# Mutating a minibinder against low molecular weight phosphotyrosine protein phosphatase

A tryptophan set in a strand, among other aromatic side chains, marks this site on low molecular weight phosphotyrosine protein phosphatase. Facing it is a 69-residue minibinder that meets the target with two helices.

Target sequence: MTEAGSKSVLFVCIGNICRSPIAEAVFRKLVTDENVSDNWAIDSSAVSDWNVGRPPDPRAVSCLRNHGISTAHTARQIIREDFATFDYILCMYESNLRDLNRKSNQVKNCIVKIELLGSYDP

Starting binder sequence: PPNLSPEEREIARLFRRIVRMVLRIWRDFIRELRRKRRRIGDGNMSESDKEFLRMMESAYRDELRQRRQ

The predicted pose of the binder on its target:
Amino acid sequence: MTEAGSKSVLFVCIGNICRSPIAEAVFRKLVTDENVSDNWAIDSSAVSDWNVGRPPDPRAVSCLRNHGISTAHTARQIIREDFATFDYILCMYESNLRDLNRKSNQVKNCIVKIELLGSYDP
Amino acid sequence: PPNLSPEEREIARLFRRIVRMVLRIWRDFIRELRRKRRRIGDGNMSESDKEFLRMMESAYRDELRQRRQ
């Protein structure tokens, strides 16, 4: 039996060079370690355009490497199509959550779940 | 939350593990920069490293506050 359906998650922070790339890299390692990586499409993005085109902050990369986690990413800004293609959008702060919900209301037939990442470990 | 489907429950489990790992990584990095500060003194840390430490400490505190709500 193939699990042909896949899930998708987009991690979002303000600049997409520190917190959301960390979450992306951690999740990718987790699903790889559990042998379920084929079931997931994983990416991260920014609310702002401040760092578009930049790699993750070297200190974030070093921090991840010290925990045995690699990362490779190029900062990008969230686009309208993301709200139509991802199953989950997980953001780091309540202010981000409010902004993302506002943006999603502008997308017709949007079924994405936009949630605060921290809500999963209360 | 209650009333999750089996699939939703499994996804929530994975996301909970991300939160715990991310927080552990933040905590460990903050501790390492604080140890560096103690060893070499504030005057010998770069302004970029000091600012990064303040940012990470602030983000960690904010995450803890959000979880308590």

The structures and binding outcomes here are all computed, with no affinity measurements behind them. Every mutation is in the binder, and each design is built from, and compared with, the best design so far.

## R16A + D62E

Binder R16, in the first helix, lies against target Y120 and D121, while binder D62, in the second, touches target Y93. What consequence does R16A + D62E have for binding?

Essentially none is predicted, and the starting design stays. A16 only grazes its former partners, and E62 keeps target Y93 but nears the like charge of target E94. The long arginine seems dispensable, unless the two mutations offset each other.

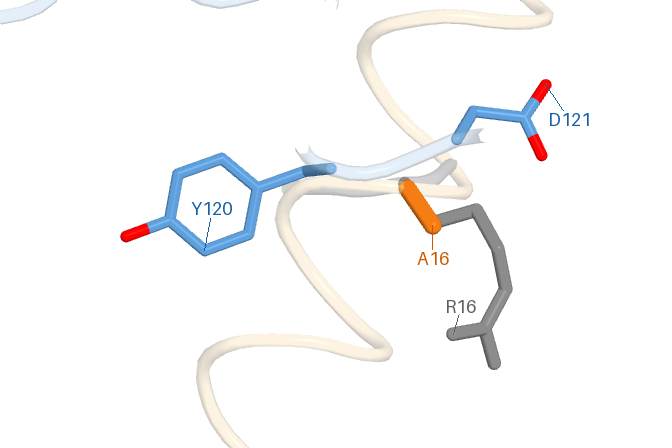
R16A beside target Y120 and D121, with the old side chain in gray, the new one in orange and target residues in blue. These views use one predicted model apiece and draw its polar contacts as dashes; the discussion ignores those that don't recur across predictions.

## F15Y + F29W

In the first helix, binder F15 nestles among target V9, F27, W40, Y88, L90 and Y120, and binder F29 meets target R59 and C63. Does F15Y + F29W strengthen binding?

No, predicted binding gets far weaker, and the pair is dropped. The binder cannot be placed reliably, so there are no new contacts to read. A hydroxyl in a hydrophobic pocket or an oversized ring at position 29 could each be responsible.

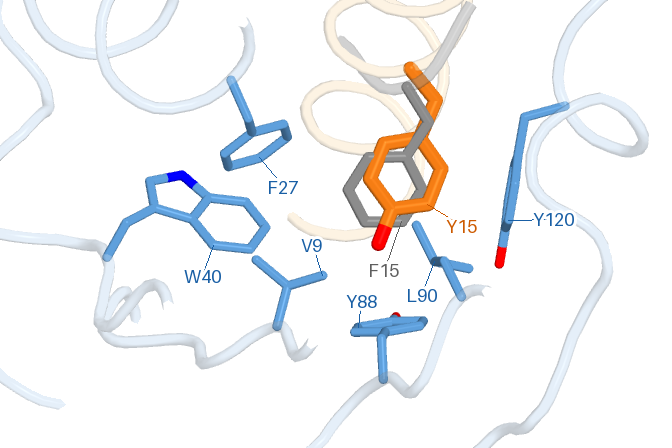
F15Y among target V9, F27, W40, Y88, L90 and Y120.

## F29L

Binder F29 rests on R59 and C63, both in a target helix. Is F29L a gain, a loss, or a wash?

A large predicted gain, making this the best design so far. L29 keeps both partners, while binder M55 picks up target C18 and binder A59 loses target R19. A smaller aliphatic side chain probably fits against this helix more comfortably than a rigid ring.

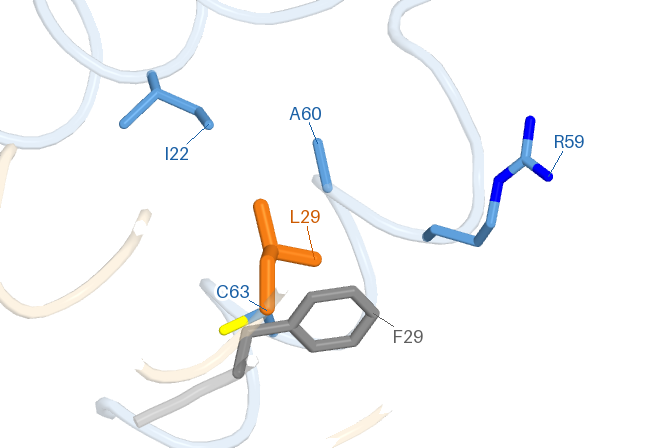
F29L with target I22, R59, A60 and C63.

## R16V + F52P

Binder R16 touches target Y120 and D121 and hydrogen bonds to the Y120 backbone. In the second helix, binder F52 covers target C18, D57 and R59. What does R16V + F52P do to binding?

Modelled binding becomes far weaker, and neither mutation is kept. V16 touches target Y120 and P122, but P52 has no lasting contact, and binder S48 loses a hydrogen bond to target R59. Since alanine was tolerated at position 16, suspicion falls on the proline, which removes a ring and may disturb the helix.

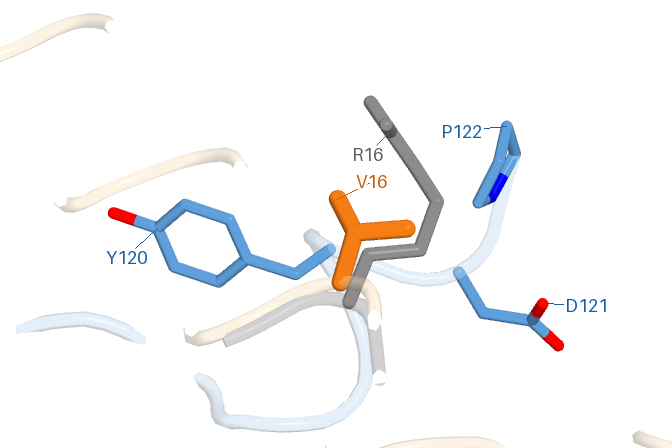
R16V beside target Y120, D121 and P122.

## D62E

Binder D62 leans on Y93 in a target loop. Does D62E alone strengthen binding?

No, predicted binding stays about the same, so D62 remains. E62 touches the same tyrosine, which suggests that a longer side chain with the same charge finds nothing more to use.

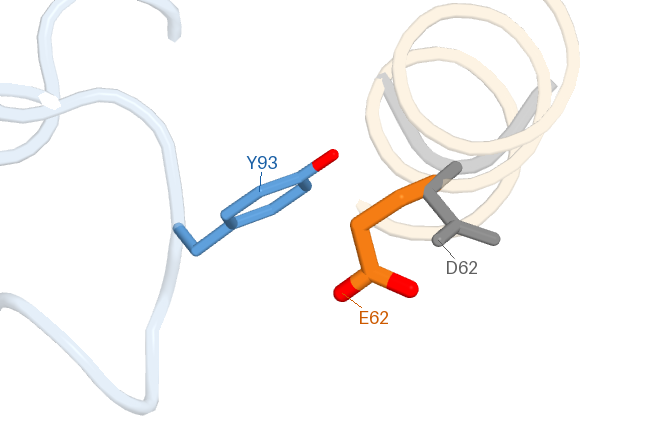
D62E next to target Y93.

## I25V

Binder I25, in the first helix, sits against target I22, L64 and H67. A quick check on I25V: gain, loss, or wash?

A computed wash, and I25 stays. Valine reaches the same target residues, so the extra carbon of isoleucine appears to matter little.

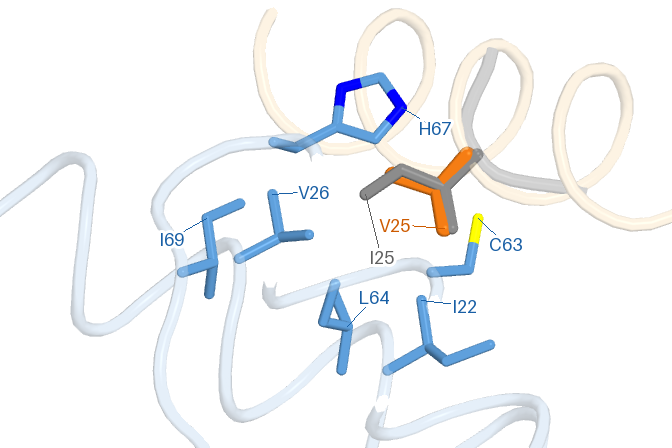
I25V among target I22, L64, H67 and their neighbors.

## I11F

Early in the first helix, binder I11 contacts K7, W40 and Y88 on the target's strands. What consequence does I11F have for binding?

Predicted binding is about unchanged, and the mutation is set aside. F11 meets the same partners. This patch seems to accept a branched or an aromatic hydrophobic side chain without rewarding the larger one.

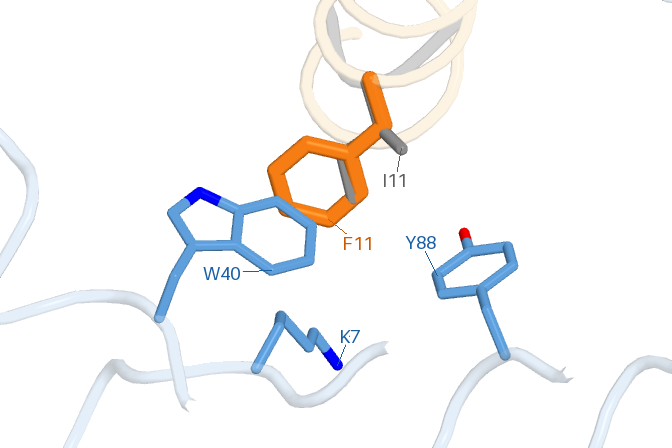
I11F against target K7, W40 and Y88.

## V22Y

Binder V22, midway along the first helix, faces target I22, A23 and V26. Does V22Y strengthen binding?

No, it is expected to stay about the same, and V22 is retained. Y22 keeps target I22 and A23 and reaches target R19, M92 and L117, but leaves V26. Binder I18 also loses target L117, and binder M55 loses target C18, so the ring may simply trade some contacts for others.

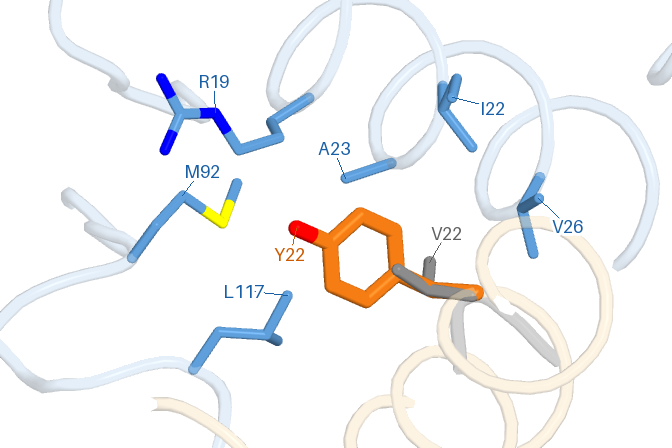
V22Y with target R19, I22, A23, V26, M92 and L117.

## F52R

The ring of binder F52 spans target C18, D57 and R59. Is F52R a gain, a loss, or a wash?

A large predicted loss, so F52 stays. R52 forms a salt bridge with target D57, but gives up C18 and brings its positive charge near target R59. Binder S48 also loses its hydrogen bonds to R59. The salt bridge apparently cannot repay the repulsion and lost packing, and the proline design likewise points to a need for the ring.

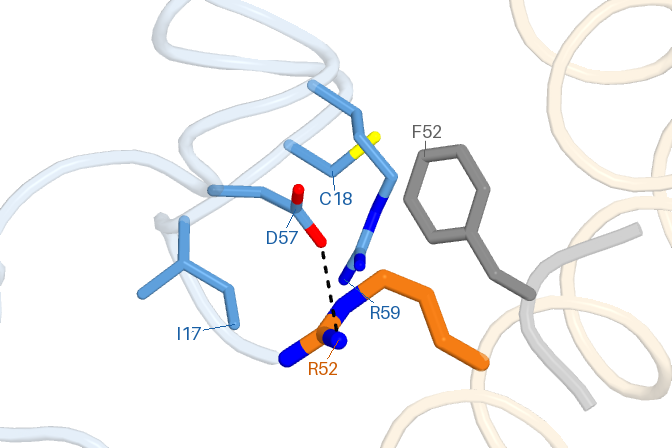
F52R with target I17, C18, D57 and R59.

## W26Y

Binder W26, in the first helix, lies on target R19 and I22. How does W26Y affect binding?

Predicted binding becomes stronger, and W26Y joins F29L in the best design so far. Y26 keeps both partners. Binder A59 regains target R19 and binder Q66 hydrogen bonds to the backbone of target M92, though some first-helix contacts lapse. The smaller ring may let the second helix settle closer.

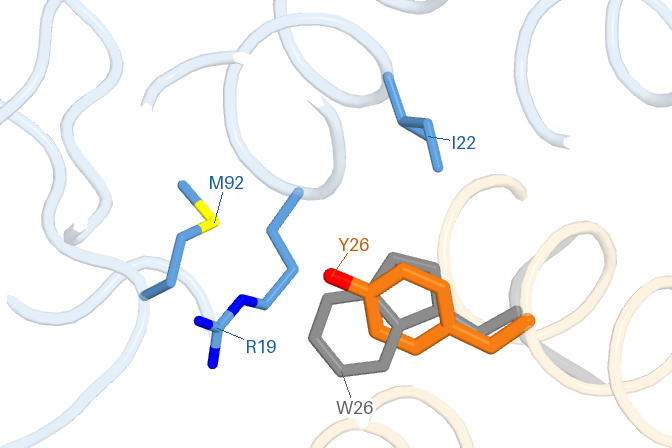
W26Y beside target R19, I22 and M92.

## A12V + R17W

In the first helix, binder A12 touches target Y120, while binder R17 rests on target L30 and forms a salt bridge with target E34. Does A12V + R17W strengthen binding?

No, modelled binding stays about the same, and the pair is left behind. V12 and W17 keep the packing partners, but the salt bridge goes. New contacts elsewhere, including a salt bridge from binder R65 to target E94, may compensate.

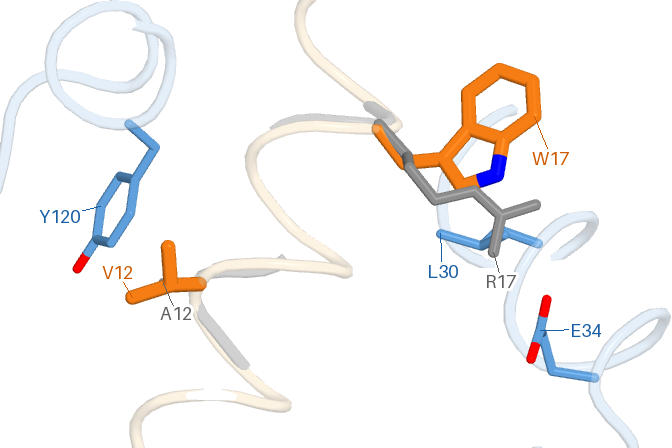
R17W and A12V with target L30, E34 and Y120.

## L29Y

Binder L29 fits against target R59, A60 and C63. Gain, loss, or wash for L29Y?

A predicted loss, so leucine stays. Y29 holds only target C63, and binder I25 loses target I22. With phenylalanine also faring worse than leucine, and tryptophan part of a poorly rated pair, this spot seems ill suited to aromatic rings.

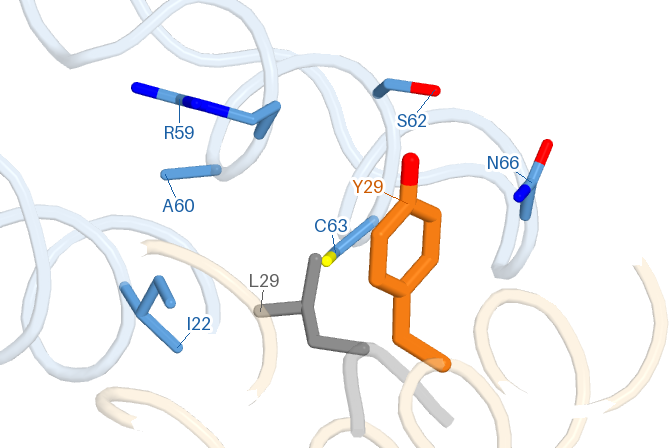
L29Y near target R59, A60, C63 and surrounding residues.

## L14Y + F15W

Binder L14 touches target L30 and W40, and its neighbor F15 fills the pocket of target V9, F27, W40, Y88, L90 and Y120. What consequence does L14Y + F15W have for binding?

Little or none is predicted, and neither is carried forward. Y14 shifts to target F27 and E34, hydrogen bonding to the latter. W15 keeps the pocket contacts and adds a hydrogen bond to target E115. Such bonds may only repay the cost of taking polar groups out of water.

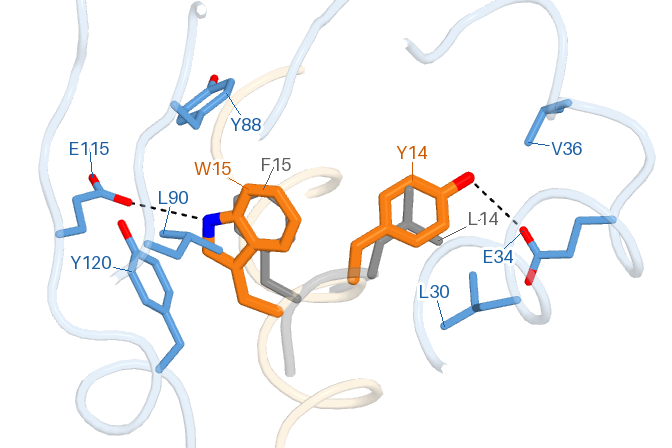
F15W and L14Y with target residues including L30, E34, Y88, E115 and Y120.

## I18L + E63L

Binder I18, in the first helix, contacts target F11 and F27. Binder E63, in the second, hydrogen bonds to the backbone of target G118. Does I18L + E63L strengthen binding?

Yes, it is predicted to, and both mutations enter the best design so far. L18 keeps the phenylalanines and adds target A23, V26 and L117, while L63 exchanges the hydrogen bond for contact with that same L117. Fuller hydrophobic packing is a likely reason, though neither mutation can be credited alone.

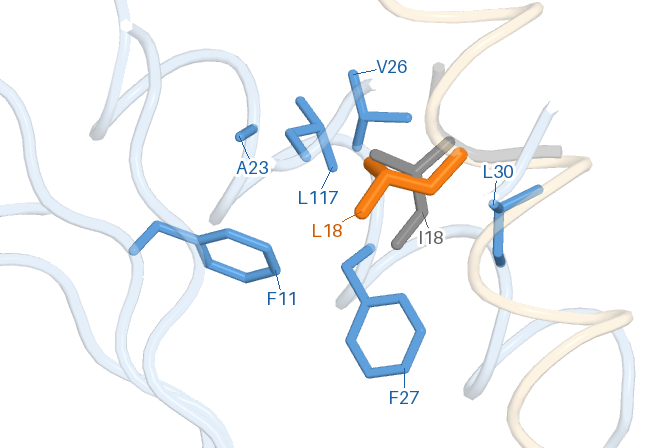
I18L among target F11, A23, V26, F27, L30 and L117.

## F15N

Binder F15 is still surrounded by target V9, F27, W40, Y88, L90 and Y120. A quick check on F15N: gain, loss, or wash?

A predicted wash, and F15 is kept. N15 gives up most of the pocket, but touches target Y120 and hydrogen bonds to the backbones of target L117 and Y120. Binder L4 and A12 reach target P122. This rearrangement may compensate, although the contacts do not fully explain why losing the ring costs so little.

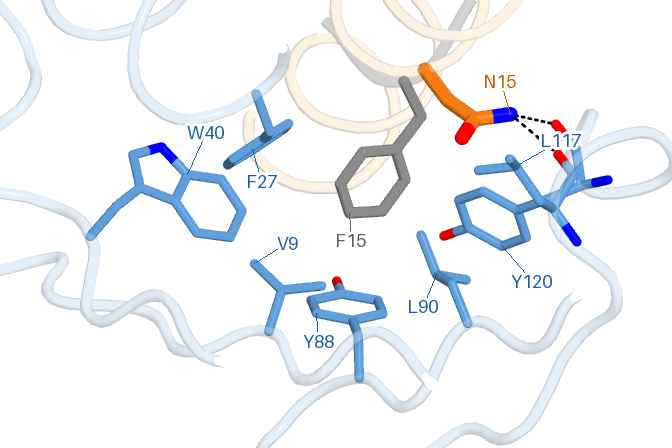
F15N with target V9, F27, W40, Y88, L90, L117 and Y120.

## R13H

Binder R13, in the first helix, forms a salt bridge with target E34. What does R13H do to binding?

Computed binding is essentially unchanged, and R13 remains. H13 makes no consistent contact, but binder E10 also no longer sits near the like charge of target E34. Attraction and repulsion may have been lost together, or the bridge may be worth little.

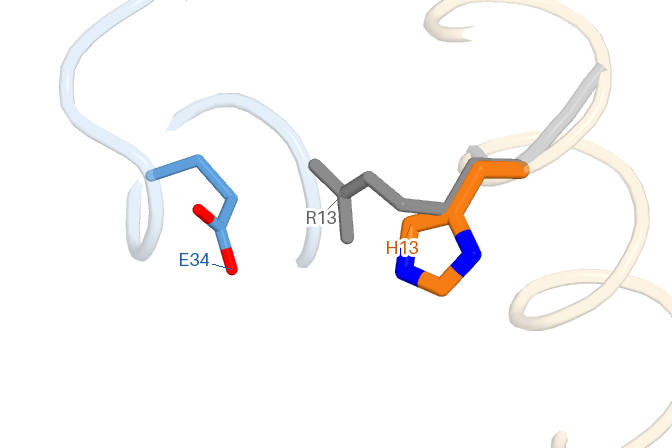
R13H opposite target E34.

## A59E + Q69H

Binder A59, in the second helix, touches target R19, while Q69, at the binder's tail, only brushes target E94. Does A59E + Q69H strengthen binding?

No, predicted binding gets weaker, and both are dropped. E59 forms a salt bridge with target R19 and touches target Y93, while H69 finds no regular partner. Binder M55 and D62 lose their respective contacts with R19 and Y93. The glutamate may displace its neighbors, though its effect is not isolated.

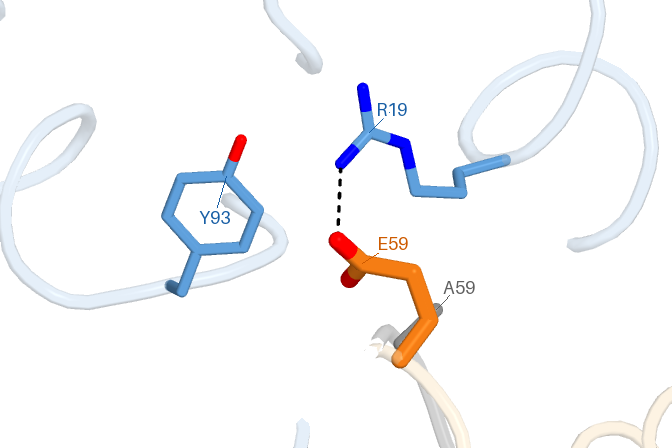
A59E beside target R19 and Y93.

## R20N + L63W

Binder R20, in the first helix, forms a salt bridge with target D121, and binder L63 rests on target L117. Is R20N + L63W a gain, a loss, or a wash?

A predicted loss, so the pair is not kept. N20 scarcely reaches target D121, while W63 touches target L117 and G118 and hydrogen bonds to D121. Binder R16, L29 and A59 lose contact with target D121, A60 and R19, respectively. The missing salt bridge, the bulk of tryptophan, or both could be responsible.

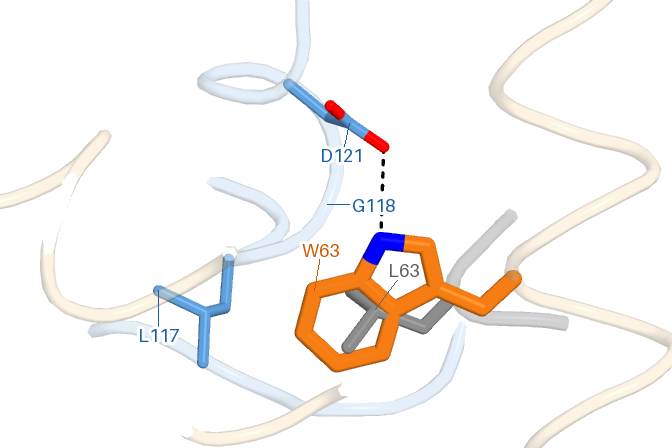
L63W with target L117, G118 and D121.

## What does this target want from a binder?

The best design overall carries I18L + W26Y + L29 in place of F29 + E63L. It is predicted to bind far more strongly than the start, and its interface is modelled with confidence.

Final binder sequence: PPNLSPEEREIARLFRRLVRMVLRIYRDLIRELRRKRRRIGDGNMSESDKEFLRMMESAYRDLLRQRRQ

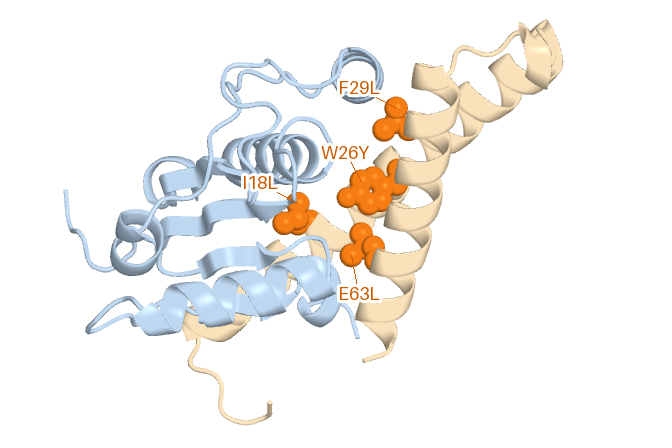
The whole final complex, with the target in pale blue, the binder in pale orange and the side chains that differ from the start as orange spheres.

The predictions favor a hydrophobic first-helix face with side chains sized to fit. The clearest preferences are leucine at binder position 29, against target R59, A60 and C63, and tyrosine over tryptophan at position 26, beside target I22. Leucines at binder positions 18 and 63 are favored as a pair around target L117. On the second helix, the predictions favor keeping F52 over target C18, D57 and R59, with binder S48 hydrogen bonding to R59. Less certainly, because the evidence comes from paired mutations, they favor a small residue at binder position 59 and an arginine at 20 facing target D121.

Binder positions 11 through 17, 22, 25 and 62 each tolerate at least one substitution, alone or paired, without a predicted gain. Even position 15, in the pocket beside target W40, accepts asparagine. The changes to avoid are aromatic rings at 29, arginine or proline at 52, and new salt bridges made at the expense of existing packing.